Client: The target is a BTB domain-containing protein from Heteroderinae.

Target sequence: MSKSASSLERMKHLLDTGIGADVHFLVGGGDEKELLPAHKVILMAASDVFAAMFPFDEENAKSAAAGTAKEVKPVEVPDVEAGAFKVMLSFIYADDLSGLNGDNAVVVLYAAKIYEVAGLIKACVDFPIWKLNNVFFALDRARFLEEEVLLLIN

Starting minibinder: MSEKERFAELYKKLRPELEEAIKKGEKPEIYEALLDVLEIIVENAAKSGNIPRAIKFLEQLEKQFKRIQ

Here is the predicted structure of the unmutated complex.
Amino acid sequence: MSKSASSLERMKHLLDTGIGADVHFLVGGGDEKELLPAHKVILMAASDVFAAMFPFDEENAKSAAAGTAKEVKPVEVPDVEAGAFKVMLSFIYADDLSGLNGDNAVVVLYAAKIYEVAGLIKACVDFPIWKLNNVFFALDRARFLEEEVLLLIN
Amino acid sequence: MSEKERFAELYKKLRPELEEAIKKGEKPEIYEALLDVLEIIVENAAKSGNIPRAIKFLEQLEKQFKRIQ
Repeated sequence: MSKSASSLERMKHLLDTGIGADVHFLVGGGDEKELLPAHKVILMAASDVFAAMFPFDEENAKSAAAGTAKEVKPVEVPDVEAGAFKVMLSFIYADDLSGLNGDNAVVVLYAAKIYEVAGLIKACVDFPIWKLNNVFFALDRARFLEEEVLLLIN
Repeated sequence: MSEKERFAELYKKLRPELEEAIKKGEKPEIYEALLDVLEIIVENAAKSGNIPRAIKFLEQLEKQFKRIQ
């Protein structure tokens, strides 16, 4: 028996709707960038990089008080694909890895490393995506050693 | 070319290029993240023995590296 709306479901709803968003990210490169709403306090709780990015913004507070805060510049993130950033946000908000797969594992892990989202790094490394279909490989490769791989790359 | 040789070839190409990009000092944290991912791919290959998957991941890493240069 499950509740109709868990705390994680409510957090995912905030992400999906952008209700109360106080930051926007312009993610990706070229002419097909995506603008993604988010919530500073949630990001700061998940990432020291985001926490350093969003100190108290005295200038914005002054602009809002003066009635000139009609433009909020997005944070530009040209070096991360929008799809990877969305998976990272879903994880941060709701522990949701449903978007993670073998085609995006590298770029999602890359995003997690950039923003130092330790839980996502661990989830990527421990998740079946890195071990997908590993039963047969584990049995055949039980004798693979780190030294053998190191010899391959020297 | 065998799978092991292809894996080694990709690694030996990517590692020095990433290290050089870090030394150049423009956005070093971006290239450091890619180097970290490279090391994770190698570690997973060593533990799993899944060389074909490791090659696919190295190719994705190379594509991302070329995209951000």

Consultant: All the structures and effects discussed here are computational predictions of the binding interface, not measurements.

Client: What does N44Q/S48T do to the binder?

Consultant: Predicted affinity increases, and this variant becomes the working design. Both positions lie in helix 2. Q44 keeps the asparagine's contact with target W130, while T48 packs against that tryptophan, which the serine did not. Slightly more carbon beside the large ring may help, though neither substitution can be credited alone.

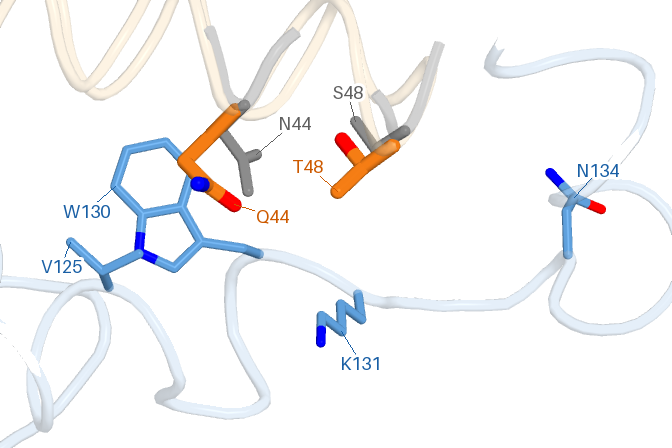
N44Q/S48T near target V125, W130 and K131, with old side chains gray, new ones orange and target residues blue. Dashes in these pictures mark polar contacts in a single prediction; the discussion ignores those that don't recur across predictions.

Client: How about R53K/F57A in helix 3?

Consultant: Predicted binding is sharply reduced. The binder's F57 lies across target A105, V106, I129 and W130, whereas alanine reaches only W130. K53 touches target I129 but lacks the arginine's hydrogen bond to its backbone. Uncovering that hydrophobic patch is a likely cost, although the two effects are not separated.

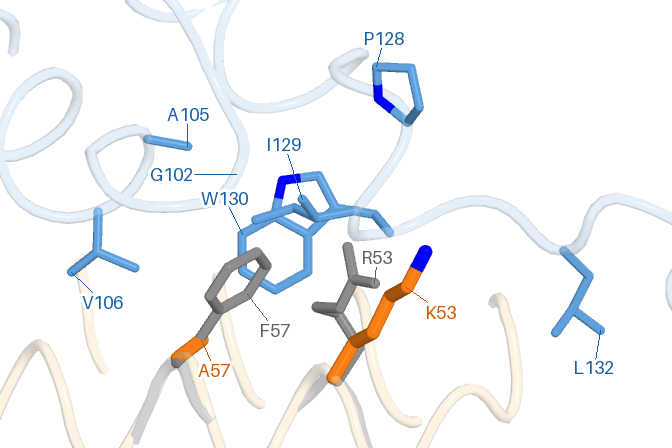
R53K/F57A beside target A105, V106, I129 and W130.

Client: And A8H/V37T?

Consultant: Computed binding goes down a long way. In helix 1, A8 rests on target L152, but histidine finds no lasting contact. In helix 2, V37 packs against target L109 and Y110, and threonine holds only L109. Swapping a methyl for a hydroxyl probably suits this nonpolar spot poorly, but either substitution could be responsible.

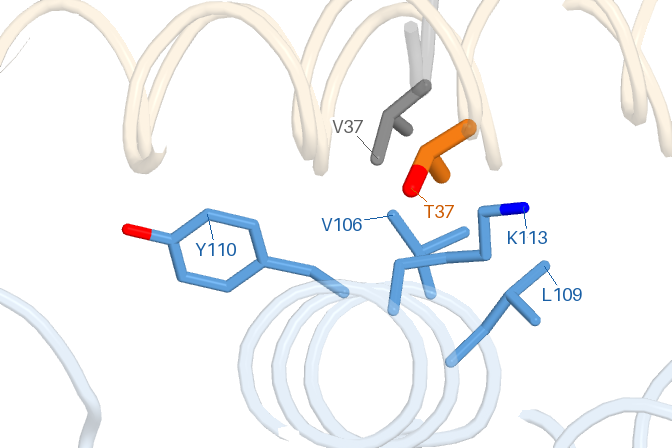
V37T with target L109 and Y110.

Client: What happens with L34V/I40Y/I68Y?

Consultant: The combination is computed to be highly unfavorable, and the variant has no reliable placement on the target. In the working design, L34 and I40 of helix 2 touch target Y110 and L109 respectively, and I68 of helix 3 touches target D79. Valine shortens one side chain and the tyrosines enlarge two, so the fit could suffer in several places.

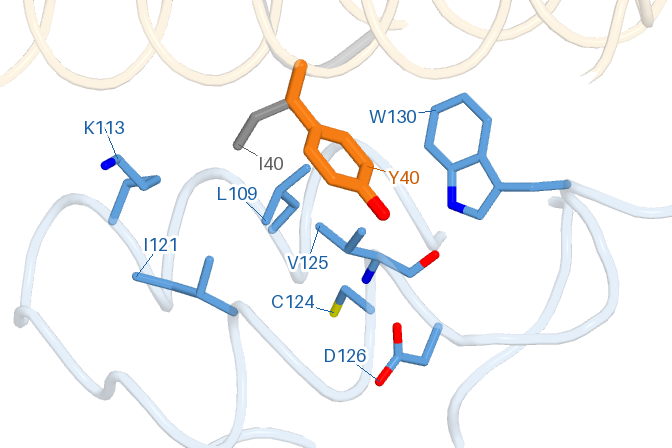
I40Y, laid onto the earlier design's pose, near target L109, K113, V125 and W130.

Client: What about F57P?

Consultant: Predicted affinity decreases steeply. Proline retains target V106 and W130 but gives up A105 and I129, and the binder's Q60 loses a hydrogen bond to the target V106 backbone. Proline can also distort helix 3. Since alanine covers less of this patch too, I infer that the position needs a broad hydrophobic side chain.

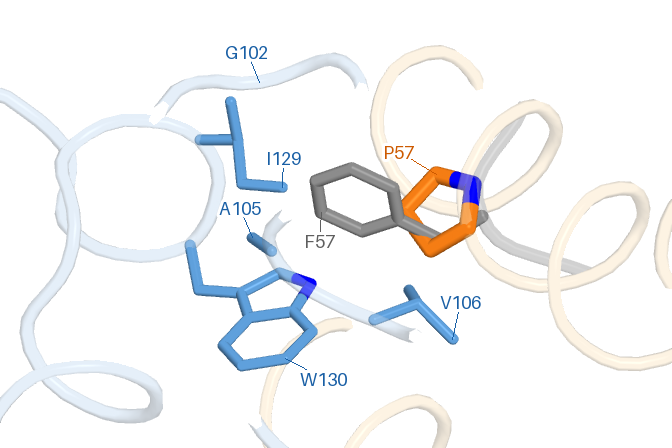
F57P against target A105, V106, I129 and W130.

Client: How does V37K fare?

Consultant: Predicted binding is greatly reduced. No dependable pose emerges, so the lysine's contacts are unknown. A long, charged side chain is plausibly a poor match for the spot valine fills against target L109 and Y110.

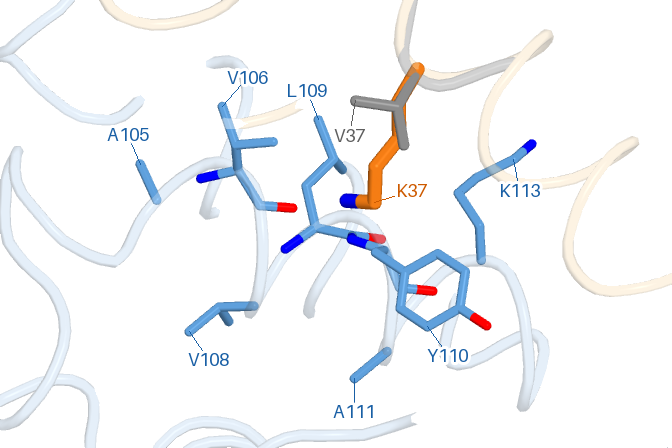
V37K, laid onto the earlier design's pose, beside target V106, L109, Y110 and K113.

Client: What comes of I51A/Q60Y?

Consultant: Computed binding goes down heavily, and the binding arrangement is uncertain. Both positions are in helix 3. I51 only grazes target V149, but Q60 hydrogen-bonds to the backbone of target G102 and V106 and packs against D103 and V106. Tyrosine may be unable to copy those amide interactions, or alanine may loosen the binder's own packing.

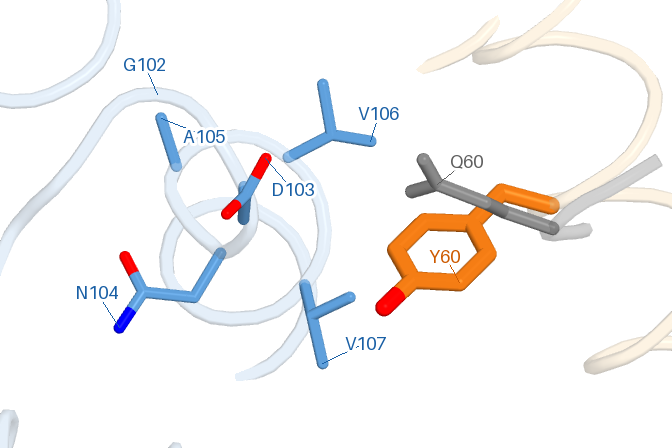
Q60Y near target G102, D103 and V106.

Client: And V42A?

Consultant: This substitution is computed to be favorable, and it joins the working design. At this helix 2 position, valine and alanine both just brush target V149 and I153. Elsewhere, the binder's F57 gains contact with target G102 while its L61 loses target V106. The smaller side chain may let the helices settle differently, but the contacts offer no clear explanation.

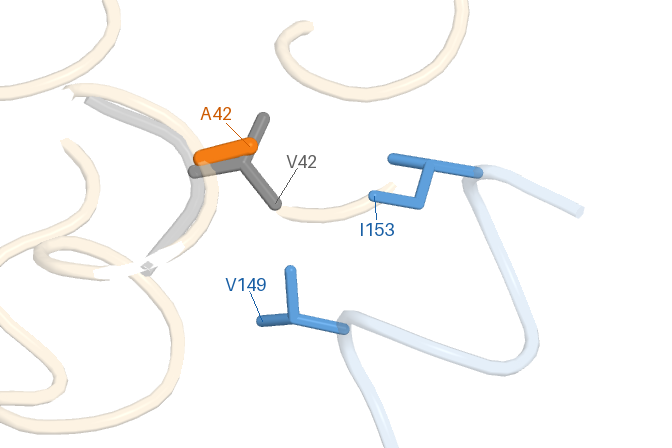
V42A near target V149 and I153.

Client: What is the effect of I30N/E43K/I68L?

Consultant: Predicted binding is improved, so all three carry forward. In helix 2, I30 touches target D79 and hydrogen-bonds to target Y110 through its own backbone. N30 drops the D79 contact and bonds to Y110, a reasonable partner for a polar amide. Position 43 has no persistent target contact either way, and L68 rests on target D79 as isoleucine did. The source of the gain is unresolved.

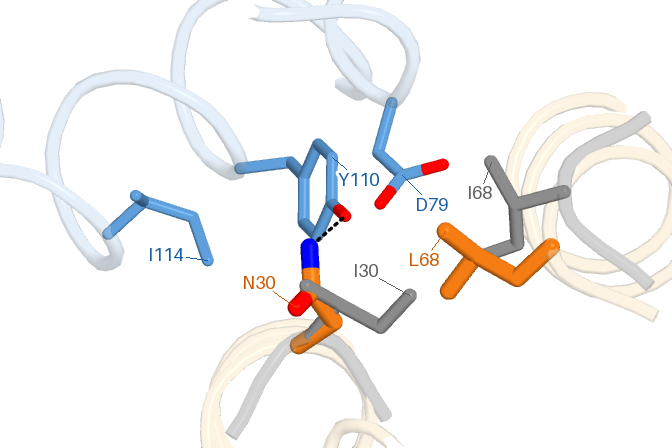
I30N and I68L with target D79, Y110 and I114.

Client: How about K4M/Q44R?

Consultant: Predicted affinity decreases. In helix 1, M4 spreads over target L145, E148, V149 and L152, but forfeits the lysine's salt bridge with E148. R44 keeps the glutamine's packing on target V125 and W130 and adds a hydrogen bond to the V125 backbone, while the binder's T48 stops packing on W130. The added contacts may not repay those losses.

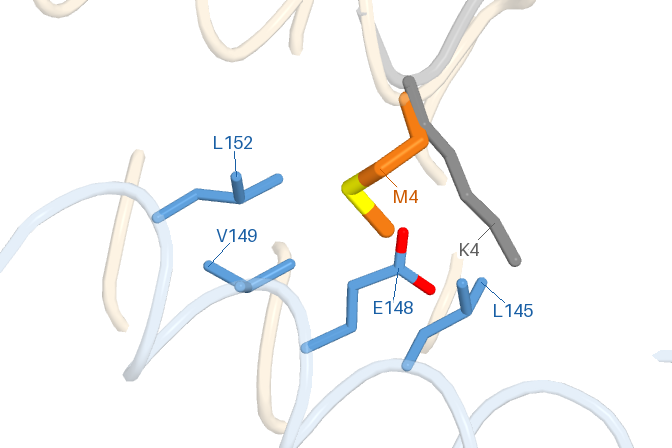
K4M beside target L145, E148, V149 and L152.

Client: What does Q44V/L68R give?

Consultant: It is computed to be strongly unfavorable. V44 still touches target W130 but no longer reaches V125. R68 adds contact with target Y110 and a hydrogen bond to the target D79 backbone, while the binder's Q64 loses its own bond to that backbone. Shorter reach at 44 or competition near D79 could each contribute.

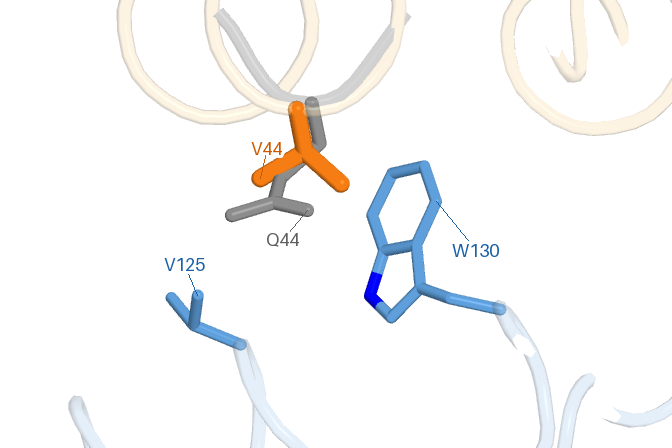
Q44V with target V125 and W130.

Client: And E29D/R67Q/L68F?

Consultant: Computed binding goes down markedly. Position 29, in helix 2, only skims target I114 with either acid. In helix 3, glutamine gives up R67's contact with target E81, removing a positive charge beside an acidic residue. F68 reaches target Y110 as well as D79, but the binder's Q64 loses both its Y110 packing and its D79 hydrogen bond. The ring may be displacing it.

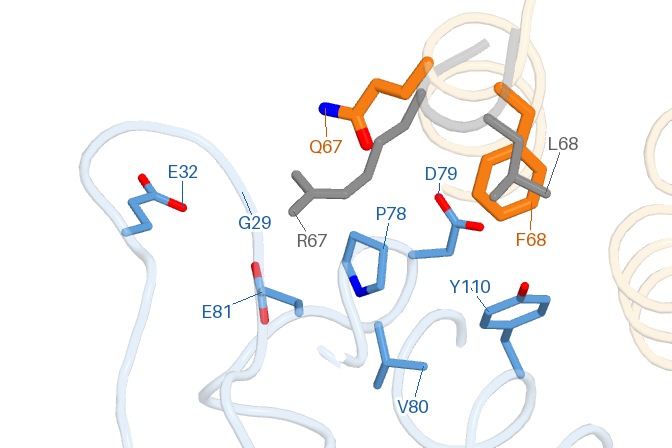
R67Q and L68F near target D79, E81 and Y110.

Client: What about Y11F/T48M/L68Y?

Consultant: Predicted binding is much reduced. F11, in helix 1, keeps the tyrosine's contact with target I153. M48 touches target W130 and K131 but lacks the threonine's hydrogen bond to the W130 backbone. Y68 goes beyond leucine's packing on target D79, touching P78 too and bonding to the backbone of both. Losing the threonine's bond may matter, but the contacts do not settle the cause.

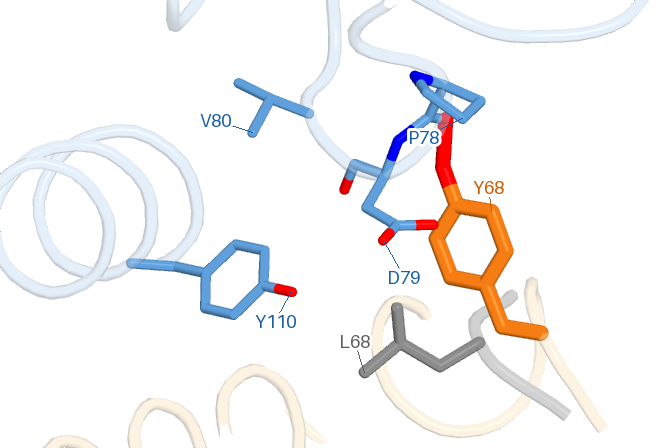
L68Y beside target P78 and D79.

Client: How does A46V compare with the working design?

Consultant: Predicted binding is essentially unchanged, and the alanine stays. A46, in helix 2, packs on target E146 and V149 and forms a backbone-to-backbone hydrogen bond with E146. Valine keeps no consistent target contact, which suggests that these interactions contribute little or are compensated elsewhere.

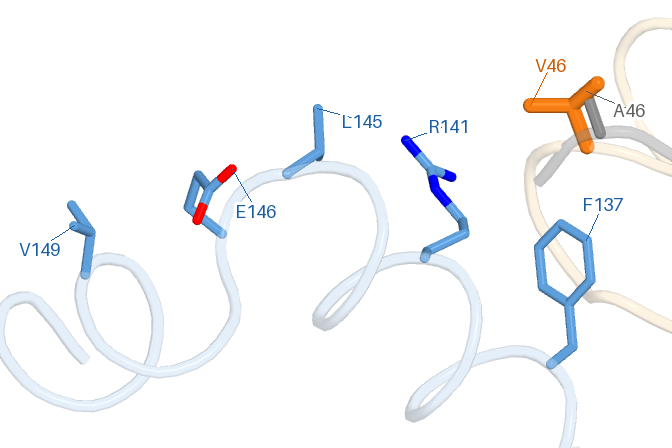
A46V near target E146 and V149.

Client: What happens with Q64I?

Consultant: Predicted affinity decreases substantially. Isoleucine preserves this helix 3 position's packing on target Y110, but its side chain cannot hydrogen-bond to the target D79 backbone. Nearby contacts shift too, with the binder's F57 losing target G102 and A105 and its Q60 bonding to target D103 instead of G102. The Q64 amide seems to help hold the helix in place.

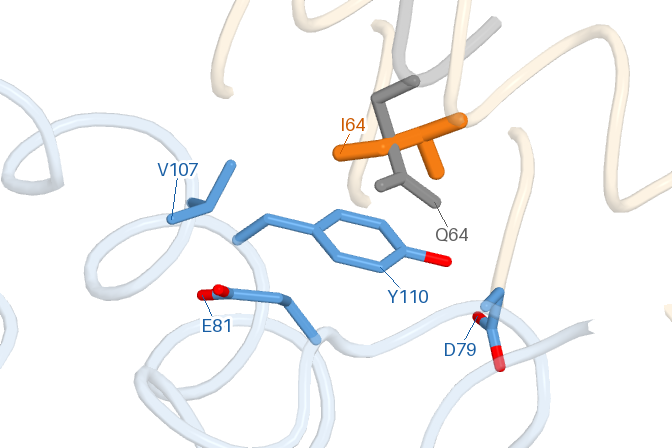
Q64I with target D79, V107 and Y110.

Client: And V37A?

Consultant: Computed binding goes down by a wide margin. Like threonine, alanine keeps target L109 and loses Y110. With smaller, more polar and charged replacements all appearing in poorer variants, the site seems to call for a compact hydrophobic side chain large enough to touch both.

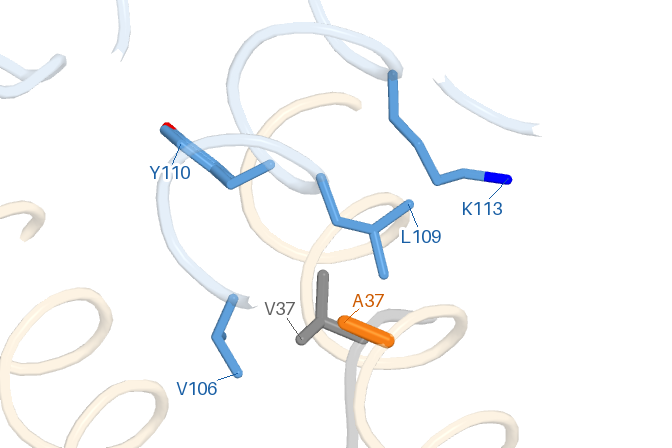
V37A beside target L109 and Y110.

Client: What does Q64F/L68V do?

Consultant: The pair is computed to be very unfavorable. F64 packs against target V107 and Y110 but, like isoleucine, loses the hydrogen bond to the target D79 backbone. V68 hardly reaches D79, where leucine made contact. This fits a need for hydrogen bonding at 64, though the valine may share the blame.

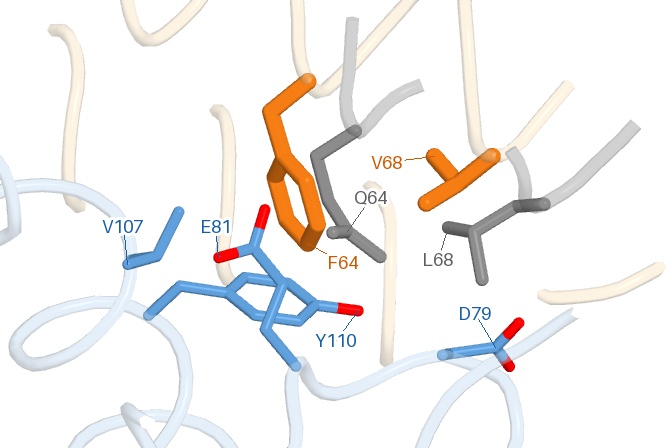
Q64F/L68V near target D79, V107 and Y110.

Client: How about K27W?

Consultant: Predicted binding is reduced. K27, in the loop before helix 2, packs on target D79 and forms a salt bridge with it. Tryptophan makes no stable target contact, and the binder's V37 also loses target Y110. A flexible, positive side chain appears to suit this acidic neighbor better than a neutral ring.

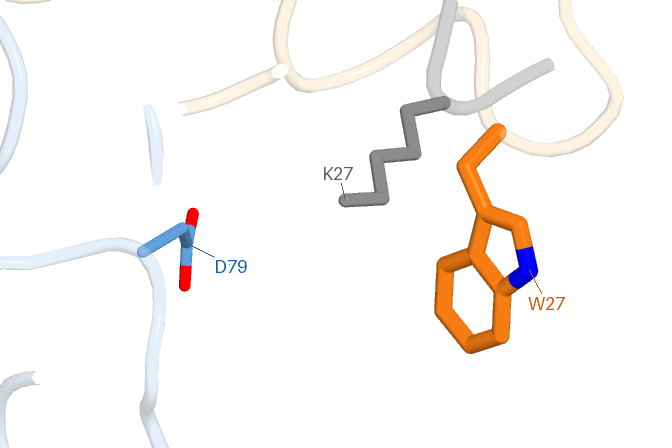
K27W near target D79.

Client: Which design comes out best overall?

Consultant: The one carrying I30N/V42A/E43K/N44Q/S48T/I68L. Its predicted binding is greatly improved over the start, and its interface is modelled with confidence.

Final sequence: MSEKERFAELYKKLRPELEEAIKKGEKPENYEALLDVLEIIAKQAAKTGNIPRAIKFLEQLEKQFKRLQ

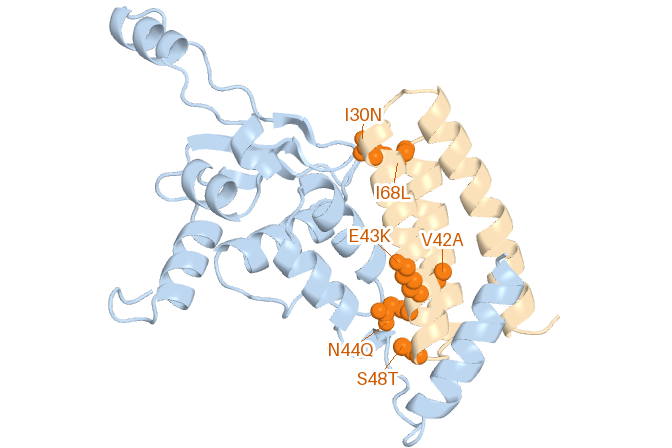
The final complex, with the target pale blue, the binder pale orange and side chains that differ from the start as orange spheres.

Client: So what does this target want from a binder?

Consultant: The predictions favor a hydrophobic center on helices 2 and 3. Binder position 37 suits valine, against target L109 and Y110, and position 57 suits a broad phenylalanine over target A105, V106, I129 and W130. Binder L34, I40 and I41 extend that packing, though their individual importance is not established.

Around the center, they favor polar side chains that reach specific partners. The clearest are binder Q64, bonding to the target D79 backbone, and binder K27, pairing with its charge. Evidence from combined substitutions also supports binder Q44 and T48 at target W130, Q60 at target G102, N30 at target Y110 and K4 at target E148. Alanine is preferred to valine at binder position 42, for unclear reasons.

The predictions argue against shrinking 37 or 57, putting charge at 37, and trading hydrogen bonds or salt bridges for hydrophobic bulk. Aromatics and arginine at 68 appear only in poorer variants, always alongside other substitutions, so leucine is the safer choice there.